# An antibody Fv against a HicB family antitoxin

A lone lysine stood out at the binding site of this bacterial type II toxin-antitoxin system HicB family antitoxin. It lay on a largely helical surface of acidic residues, isoleucines and tyrosines, offering a charged tip for pairing and a hydrocarbon stem for packing. All structures and binding effects described here were predicted by computation rather than measured.

Target sequence: MERIEIELLAPTVIRMPGRRFPGVVVQGDSLSIIRSEVAEVTTLCAQGEVGEALESAQYLLAKLDEILGYYEDVLAGHGIDRPY

Starting Fv: VH: QVQLVESGGGVVRPGRSLRLSCAASGFKFRHRAMNWVRQAPGKGLEWVAYILPHGVAIYYRDSVKGRFTISRDDSKNTLYLQMNSLRTEDTAVYYCARTPEESFTRGGHQMHMEVWGLGTTVTVSS VL: DIVMTQSPLSLSVTPGEPASISCRSSQSVYFFNFVDYLDWYLQKPGHSPQLLIYLASNRFSGVPDRFSGSGSGTEYTLKISRVEAEDVGVYYCMQSFELPLTFGQGTKLEIK

Folding the sequences together gives this model.
Amino acid sequence: MERIEIELLAPTVIRMPGRRFPGVVVQGDSLSIIRSEVAEVTTLCAQGEVGEALESAQYLLAKLDEILGYYEDVLAGHGIDRPY
Amino acid sequence: QVQLVESGGGVVRPGRSLRLSCAASGFKFRHRAMNWVRQAPGKGLEWVAYILPHGVAIYYRDSVKGRFTISRDDSKNTLYLQMNSLRTEDTAVYYCARTPEESFTRGGHQMHMEVWGLGTTVTVSS
Amino acid sequence: DIVMTQSPLSLSVTPGEPASISCRSSQSVYFFNFVDYLDWYLQKPGHSPQLLIYLASNRFSGVPDRFSGSGSGTEYTLKISRVEAEDVGVYYCMQSFELPLTFGQGTKLEIK
Repeated sequence: MERIEIELLAPTVIRMPGRRFPGVVVQGDSLSIIRSEVAEVTTLCAQGEVGEALESAQYLLAKLDEILGYYEDVLAGHGIDRPY
Repeated sequence: QVQLVESGGGVVRPGRSLRLSCAASGFKFRHRAMNWVRQAPGKGLEWVAYILPHGVAIYYRDSVKGRFTISRDDSKNTLYLQMNSLRTEDTAVYYCARTPEESFTRGGHQMHMEVWGLGTTVTVSS
Repeated sequence: DIVMTQSPLSLSVTPGEPASISCRSSQSVYFFNFVDYLDWYLQKPGHSPQLLIYLASNRFSGVPDRFSGSGSGTEYTLKISRVEAEDVGVYYCMQSFELPLTFGQGTKLEIK
């Protein structure tokens, strides 16, 4: 197991050695929830359930917006410009 | 209104089975991790099990592993606890409880229980 | 398992006076530099538990501001600045740092 030092800016925002911009950490079980939500969207689309598919997609988009919003706030608090 | 209502409790002999249900209303059940918590007569609170959204992960206290099964049916907004091989120490009021909406910014799941059901009584006696 | 120990186990308080309940964990429930995974619940007589304080110091929606939580690491305190008759019941702390989730043994609060 290789040991490295990382810069911890917030609970889910870190900077890997040698990288200019911080990254986001997503817990594995949280990532599985995200995947399952996407899988639900695809299933609903295949079934022609457009309204329900849209609701699932909007929920997922809101969660991604929360993650990016937090990331941006953390970067601003450390004087780091967003990479996008 | 936000509501959780348990059912399925009863009086049974040791070694028998019961299935508890928790009917949820007033919120998006499928987006919430759910818990079972129990309280023996005259005793404190004891966490039993929990299940993440979509059933992606399930956890039990050691004393019920292999005997109890937590599950959910998101199409029916219902949480279940199948209790097999019941013992007298399983006698309790059983509550279902809802966690906060998932937030991926905190470094872990928030597992505090915001909304509790009314409880259903399970009595295991010979 | 993390053992949660509450003190006192019983309180008798004159209406309008403050009350304080402590909760100690057998190991730290503090996530380094970020959050304390310690929650407080009230169970009123004949009712289900209700959340009061989450993550050590945050009041849950609808909880009066006379309730406050503090502490870090292994020692936590719930304070009621002016006890009212409706505050009667059993108070539980719970750690949500690791599984299994564990509660303190409870503190019964009565009006005197």

The prefixes H: and L: mark the binder's heavy and light chains, and target residues carry none. Numbering is sequential along each chain and follows no antibody scheme.

In the starting model that lysine, K63, paired with H:E101 of CDR-H3, while H:F104 nestled among S30, I34, K63 and I67. CDR-H2 covered the helix from D29 to E37, CDR-H1 met E37, E40, E55 and Y59, and L:F34 of CDR-L1 rested on L8, A10 and P11. Each candidate was made from the best design so far, the incumbent, and compared with it.

## The heavy-chain loops and the helical face

With H:L52V, H:V56P and H:G107K, predicted affinity decreased. In CDR-H2, position 52 shifted from D29 to I33, and the proline only grazed S36 where valine had covered S32 and I33. In CDR-H3, the lysine lost glycine's backbone hydrogen bond to Q27. New CDR-H1 bonds to E55 and S56 apparently did not compensate, and the starting design remained the incumbent.

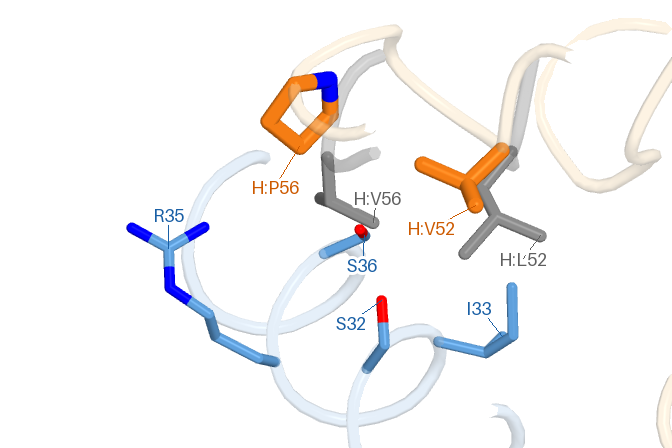
H:V56P and H:L52V near S32, I33 and S36, with the old binder laid onto the new pose, old side chains gray, new ones orange and target residues blue. The close-ups each come from a single predicted structure, whose polar contacts are dashed; some don't hold up in repeat predictions, and the text doesn't count them.

Following H:V56W and H:T105D, modelled binding was greatly reduced. No reliable pose emerged, so any explanation is inference. Tryptophan may have been too bulky for valine's place against S32 and I33, and aspartate brought a charge to where threonine had touched Y70 and made a backbone hydrogen bond with T12.

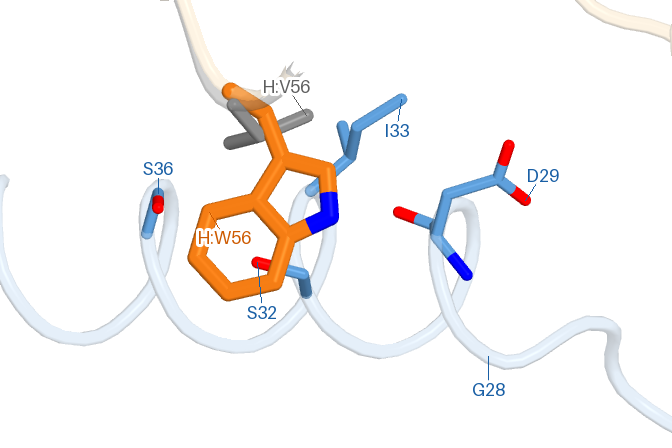
H:V56W near D29, S32 and I33, with the variant laid onto the earlier design's pose.

Under H:T105R and H:H109L, the computed interface became neither stronger nor weaker. Arginine kept the Y70 contact, exchanged the backbone bond to T12 for one to E66, and reached a salt bridge with D73. Leucine lay against D29 and I33 but could not hydrogen-bond to D29 as histidine had. Losses elsewhere, including the H:E101 salt bridge, may have offset the gains.

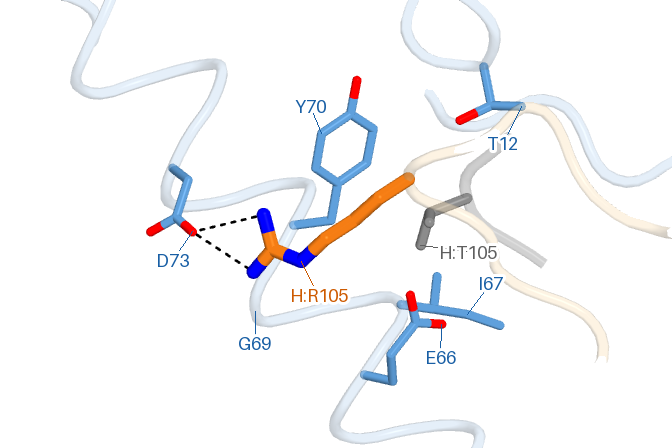
H:T105R with T12, E66, Y70 and D73.

## The acidic patch and its neighbours

Predicted binding after H:R30E and H:E101A was reduced. The CDR-H1 arginine had formed salt bridges with E37 and E40, whereas glutamate set a like charge beside E40. Alanine gave up the pairing with K63 and scarcely reached it. Poorer charge complementarity was the likely cause, though neither replacement was tested alone.

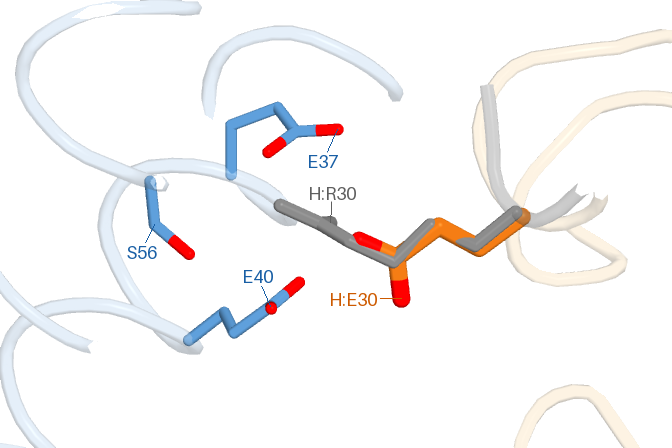
H:R30E with E37, E40 and S56.

H:H54Y, H:H109N and H:M111H in the binder were expected to leave affinity essentially intact. The CDR-H2 tyrosine preserved histidine's contacts with S36 and E37, hydrogen bond included, and extended to I33. Asparagine let go of D29, and position 111 had no lasting contact before or after. Added packing, including L:F31 against P11, perhaps balanced the loss at D29.

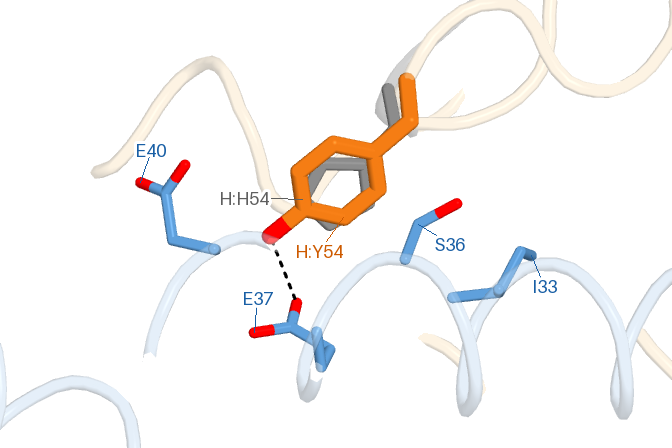
H:H54Y with I33, S36, E37 and E40.

Once H:E102M and H:T105S were made, the binder was predicted to grip about as tightly as the incumbent. Methionine retained the backbone hydrogen bond to K63, a kind of bond that needs no particular side chain, but left I33, which H:F104 picked up. Serine stayed against Y70 without bonding to T12, suggesting that this bond was dispensable here.

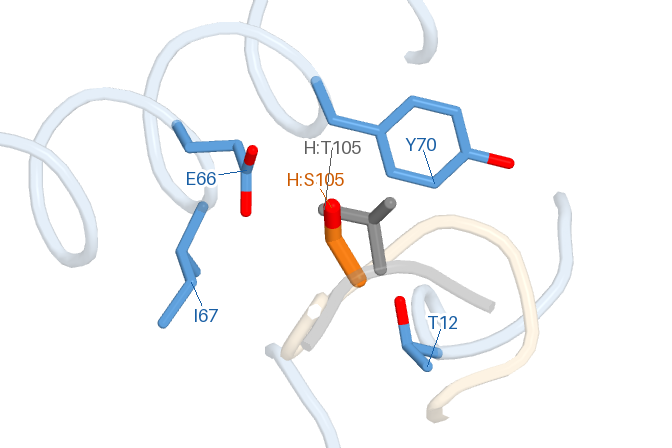
H:T105S with T12, E66, I67 and Y70.

With H:R30V, H:H54F and H:E101T, computed affinity stayed roughly level. Valine surrendered the salt bridges to E37 and E40, and threonine held K63 by a hydrogen bond in place of an ion pair. Phenylalanine lost the hydrogen bond to E37 but spread across I33, S36, E37 and E40. Its broader packing may have made up for the missing polar contacts.

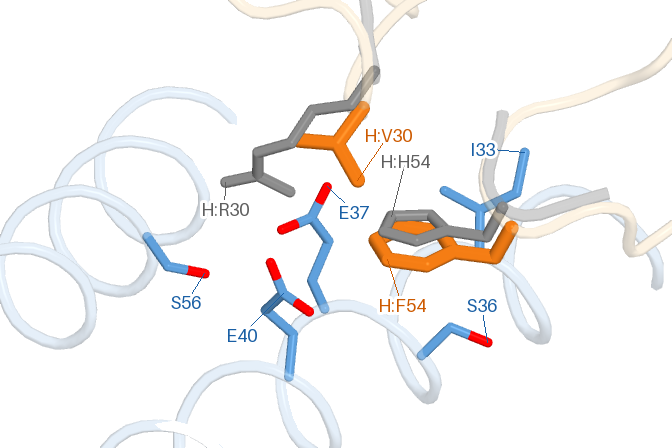
H:H54F and H:R30V with I33, S36, E37 and E40.

Following H:R30N, H:V56N and L:F34I, predicted binding was reduced. H:N30 lost arginine's salt bridges, H:N56 traded packing against S32 and I33 for hydrogen bonds to S32 and S36, and L:I34 kept P11 but not L8 or A10. Since the previous candidate had tolerated losing the same salt bridges, the lost nonpolar contact was a plausible cause.

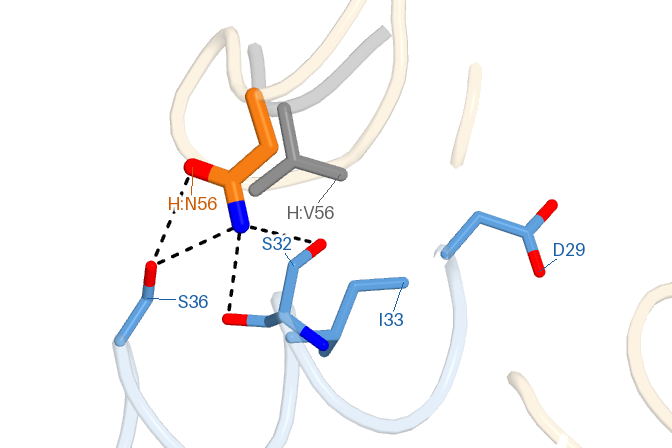
H:V56N with D29, S32, I33 and S36.

## CDR-H3 and the surface around K63

Under H:H31F, H:H54N and H:T105F, the modelled interface became weaker. H:F31 kept Y59 and added E37, while H:N54 hydrogen-bonded to S36 and E37 but no longer packed against the latter. H:F105 kept the backbone bond to T12 and turned from Y70 toward V26, I34 and I67. H:L52 lost D29, but with gains set against these losses, the contacts did not clearly explain the result.

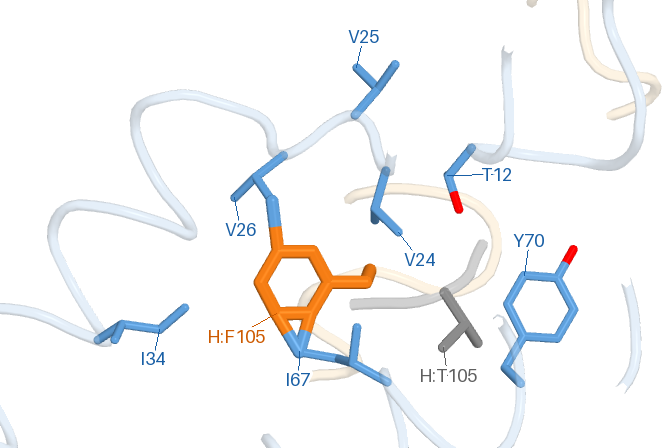
H:T105F with T12, V26, I34, I67 and Y70.

Binding after H:E101W, H:R106L and L:F34H was predicted to fall. Tryptophan lay against Y59 and K63 and hydrogen-bonded to E66, at the price of the salt bridge. Position 106 lost only a glancing contact with P11 and T12. Histidine, more polar than phenylalanine, came away from L8, A10 and P11, which may have outweighed anything tryptophan added.

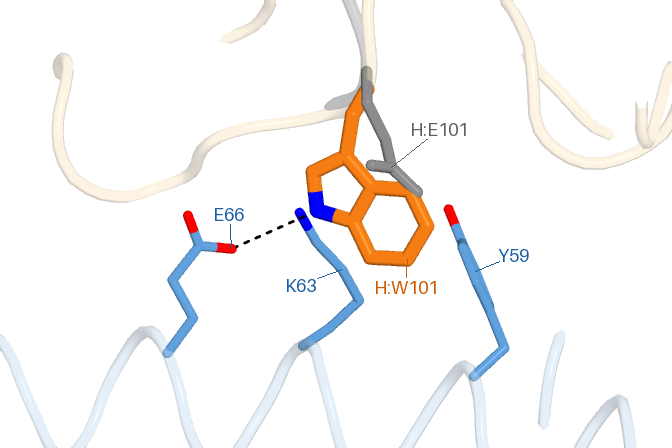
H:E101W with Y59, K63 and E66.

H:H54N, H:E102K and H:F104D were expected to lower affinity sharply. The complex could not be modelled with confidence, leaving the new contacts unknown. Aspartate put a short, charged group in place of the ring that had lain against I34 and I67, probably a costly exchange. The charge reversal at position 102, near K63, and the smaller side chain facing S36 and E37 could also have contributed.

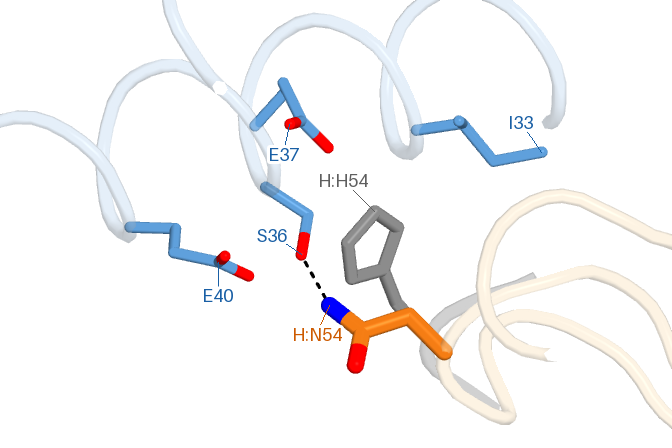
H:H54N with I33, S36, E37 and E40.

Once H:E101Q, H:T105I and H:H109A were made, the predicted grip was looser than the incumbent's. Isoleucine reproduced threonine's contacts with T12 and Y70. Neutral glutamine, however, merely brushed Y59 and K63, and alanine did not reach D29. Releasing both K63 and D29 at these positions, with nothing gained elsewhere, seemed the likeliest explanation.

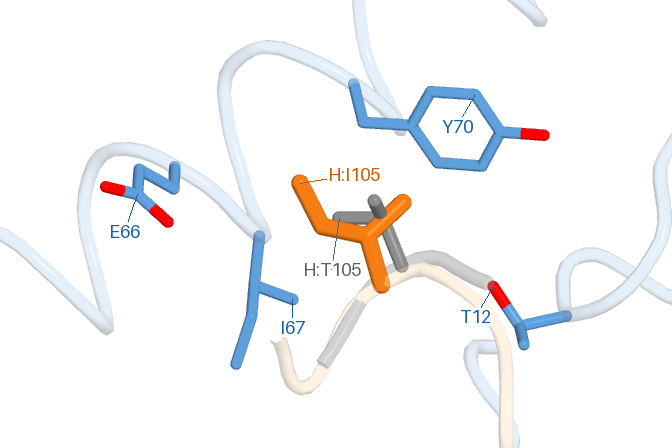
H:T105I with T12, E66, I67 and Y70.

With H:F104E and L:F34Y, computed affinity decreased. Glutamate hydrogen-bonded to S30 and still touched I67, but abandoned I34 and K63. The light-chain tyrosine, only a hydroxyl larger than phenylalanine, found no stable contact with L8, A10 or P11. The H:E101 salt bridge and the hold of H:H109 on D29 also vanished, suggesting a wider disturbance of CDR-H3.

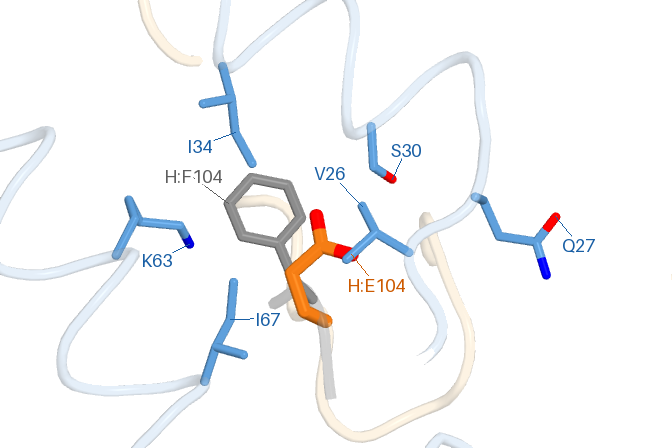
H:F104E with S30, I34, K63 and I67.

## CDR-H2 and the light-chain edge

Following H:H54Y and L:F31Y, predicted binding was enhanced, and this candidate displaced the starting design as incumbent. H:Y54 kept histidine's packing against S36 and E37 and its hydrogen bond to E37. L:Y31 settled on P11, where phenylalanine had made no lasting contact, and aromatic rings generally pack well on proline. The earlier H:H54Y candidate had also reached P11 but had released D29, so keeping both may have mattered. Neither replacement could be credited alone.

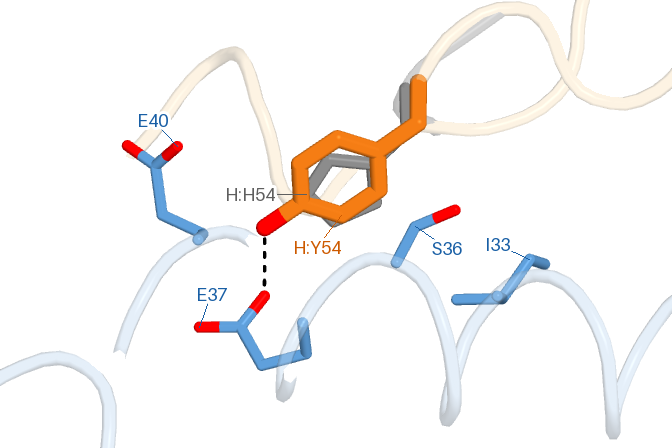
H:H54Y with I33, S36, E37 and E40.

Under H:H31Y, H:E102D and L:F34N, the modelled interface became weaker than the new incumbent's. Tyrosine maintained the Y59 contact, and aspartate exchanged the backbone bond to K63 for a hydrogen bond to S30. Asparagine lost the whole stretch from L8 to P11 that phenylalanine had covered. That loss probably contributed, along with the broken bonds from H:T105 to T12 and from H:H109 to D29.

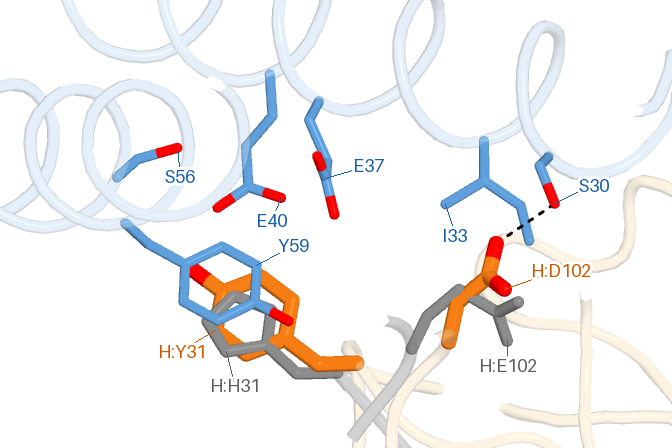
H:E102D and H:H31Y with S30, I33, E37 and Y59.

Computed binding after H:Y54H and H:H109F was greatly reduced. The restored histidine still touched S36 and hydrogen-bonded to E37, but no longer packed against that glutamate. Phenylalanine had no hydrogen-bond donor for D29 and hardly met it. Leucine and asparagine had been tolerated at position 109 in other combinations, so the lost bond alone did not explain so large a fall.

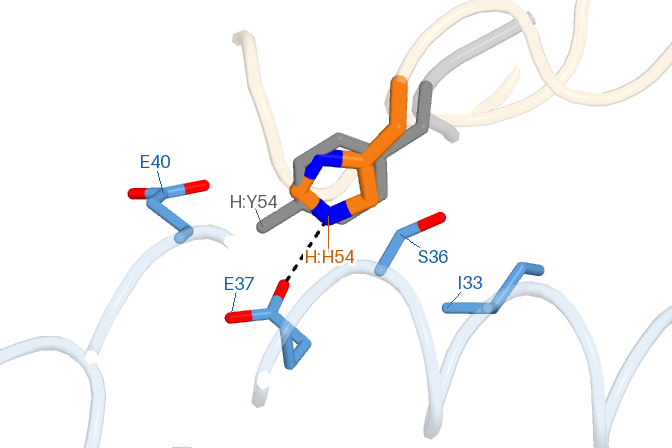
H:Y54H with I33, S36, E37 and E40.

H:T105R, H:R106Y and L:F32L were expected to raise affinity, and all were kept. H:R105 lay against Y70 without the backbone bond to T12, H:Y106 only skimmed P11, and L:L32 preserved phenylalanine's contact with L8. Elsewhere, packing appeared between H:R30 and E40, H:Y54 and I33, and H:E101 and Y59, while polar bonds to K63 and D29 disappeared. The benefit may have come from this resettling, as the replaced residues' own contacts did not account for it.

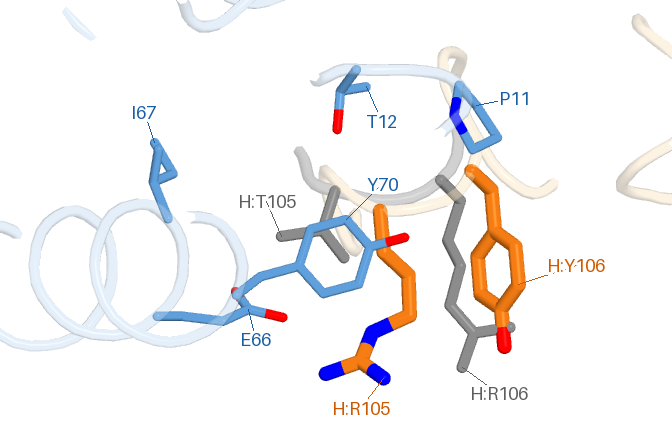
H:T105R and H:R106Y with P11, T12, E66 and Y70.

## The interface as a whole

The best design carried H:H54Y, H:T105R, H:R106Y, L:F31Y and L:F32L. It was predicted to bind better than the starting Fv, and its interface was modelled with moderate confidence.

Final Fv: VH: QVQLVESGGGVVRPGRSLRLSCAASGFKFRHRAMNWVRQAPGKGLEWVAYILPYGVAIYYRDSVKGRFTISRDDSKNTLYLQMNSLRTEDTAVYYCARTPEESFRYGGHQMHMEVWGLGTTVTVSS VL: DIVMTQSPLSLSVTPGEPASISCRSSQSVYYLNFVDYLDWYLQKPGHSPQLLIYLASNRFSGVPDRFSGSGSGTEYTLKISRVEAEDVGVYYCMQSFELPLTFGQGTKLEIK

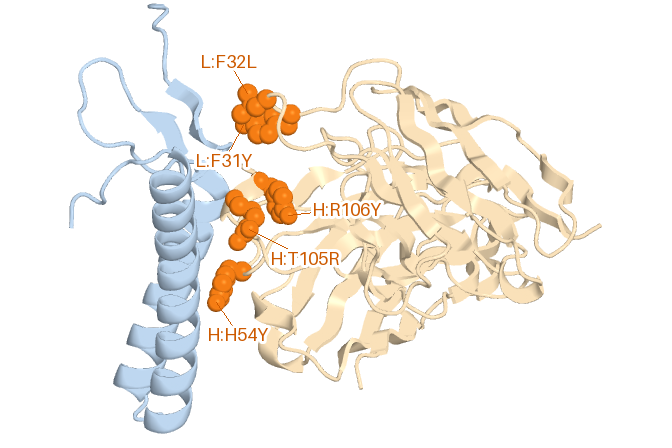
The whole final complex, with the target pale blue, the binder pale orange and the side chains that differ from the start as orange spheres.

The predictions favored keeping nonpolar anchors: phenylalanine at H:104 against I34, K63 and I67, phenylalanine at L:34 over L8, A10 and P11, and a compact valine at H:56 against S32 and I33. Every candidate that replaced one of these fared worse, although each also carried other changes.

Around the anchors, they favored an aromatic ring at H:54 along I33, S36 and E37, with tyrosine succeeding alongside L:Y31, and arginine at H:105 against Y70 when accompanied by H:Y106 and L:L32. In CDR-H1, the basic H:K28 and H:R30 remained paired with E55 and E40, and H:H31 stayed on Y59. Individual polar bonds appeared more negotiable, since the best design lacked both the salt bridge to K63 and the hydrogen bond to D29.

The predictions argued against acidic side chains at H:30, H:104 and H:105, against proline, tryptophan or asparagine at H:56, and against alanine or phenylalanine at H:109. At L:34, even the modest step from phenylalanine to tyrosine was best avoided.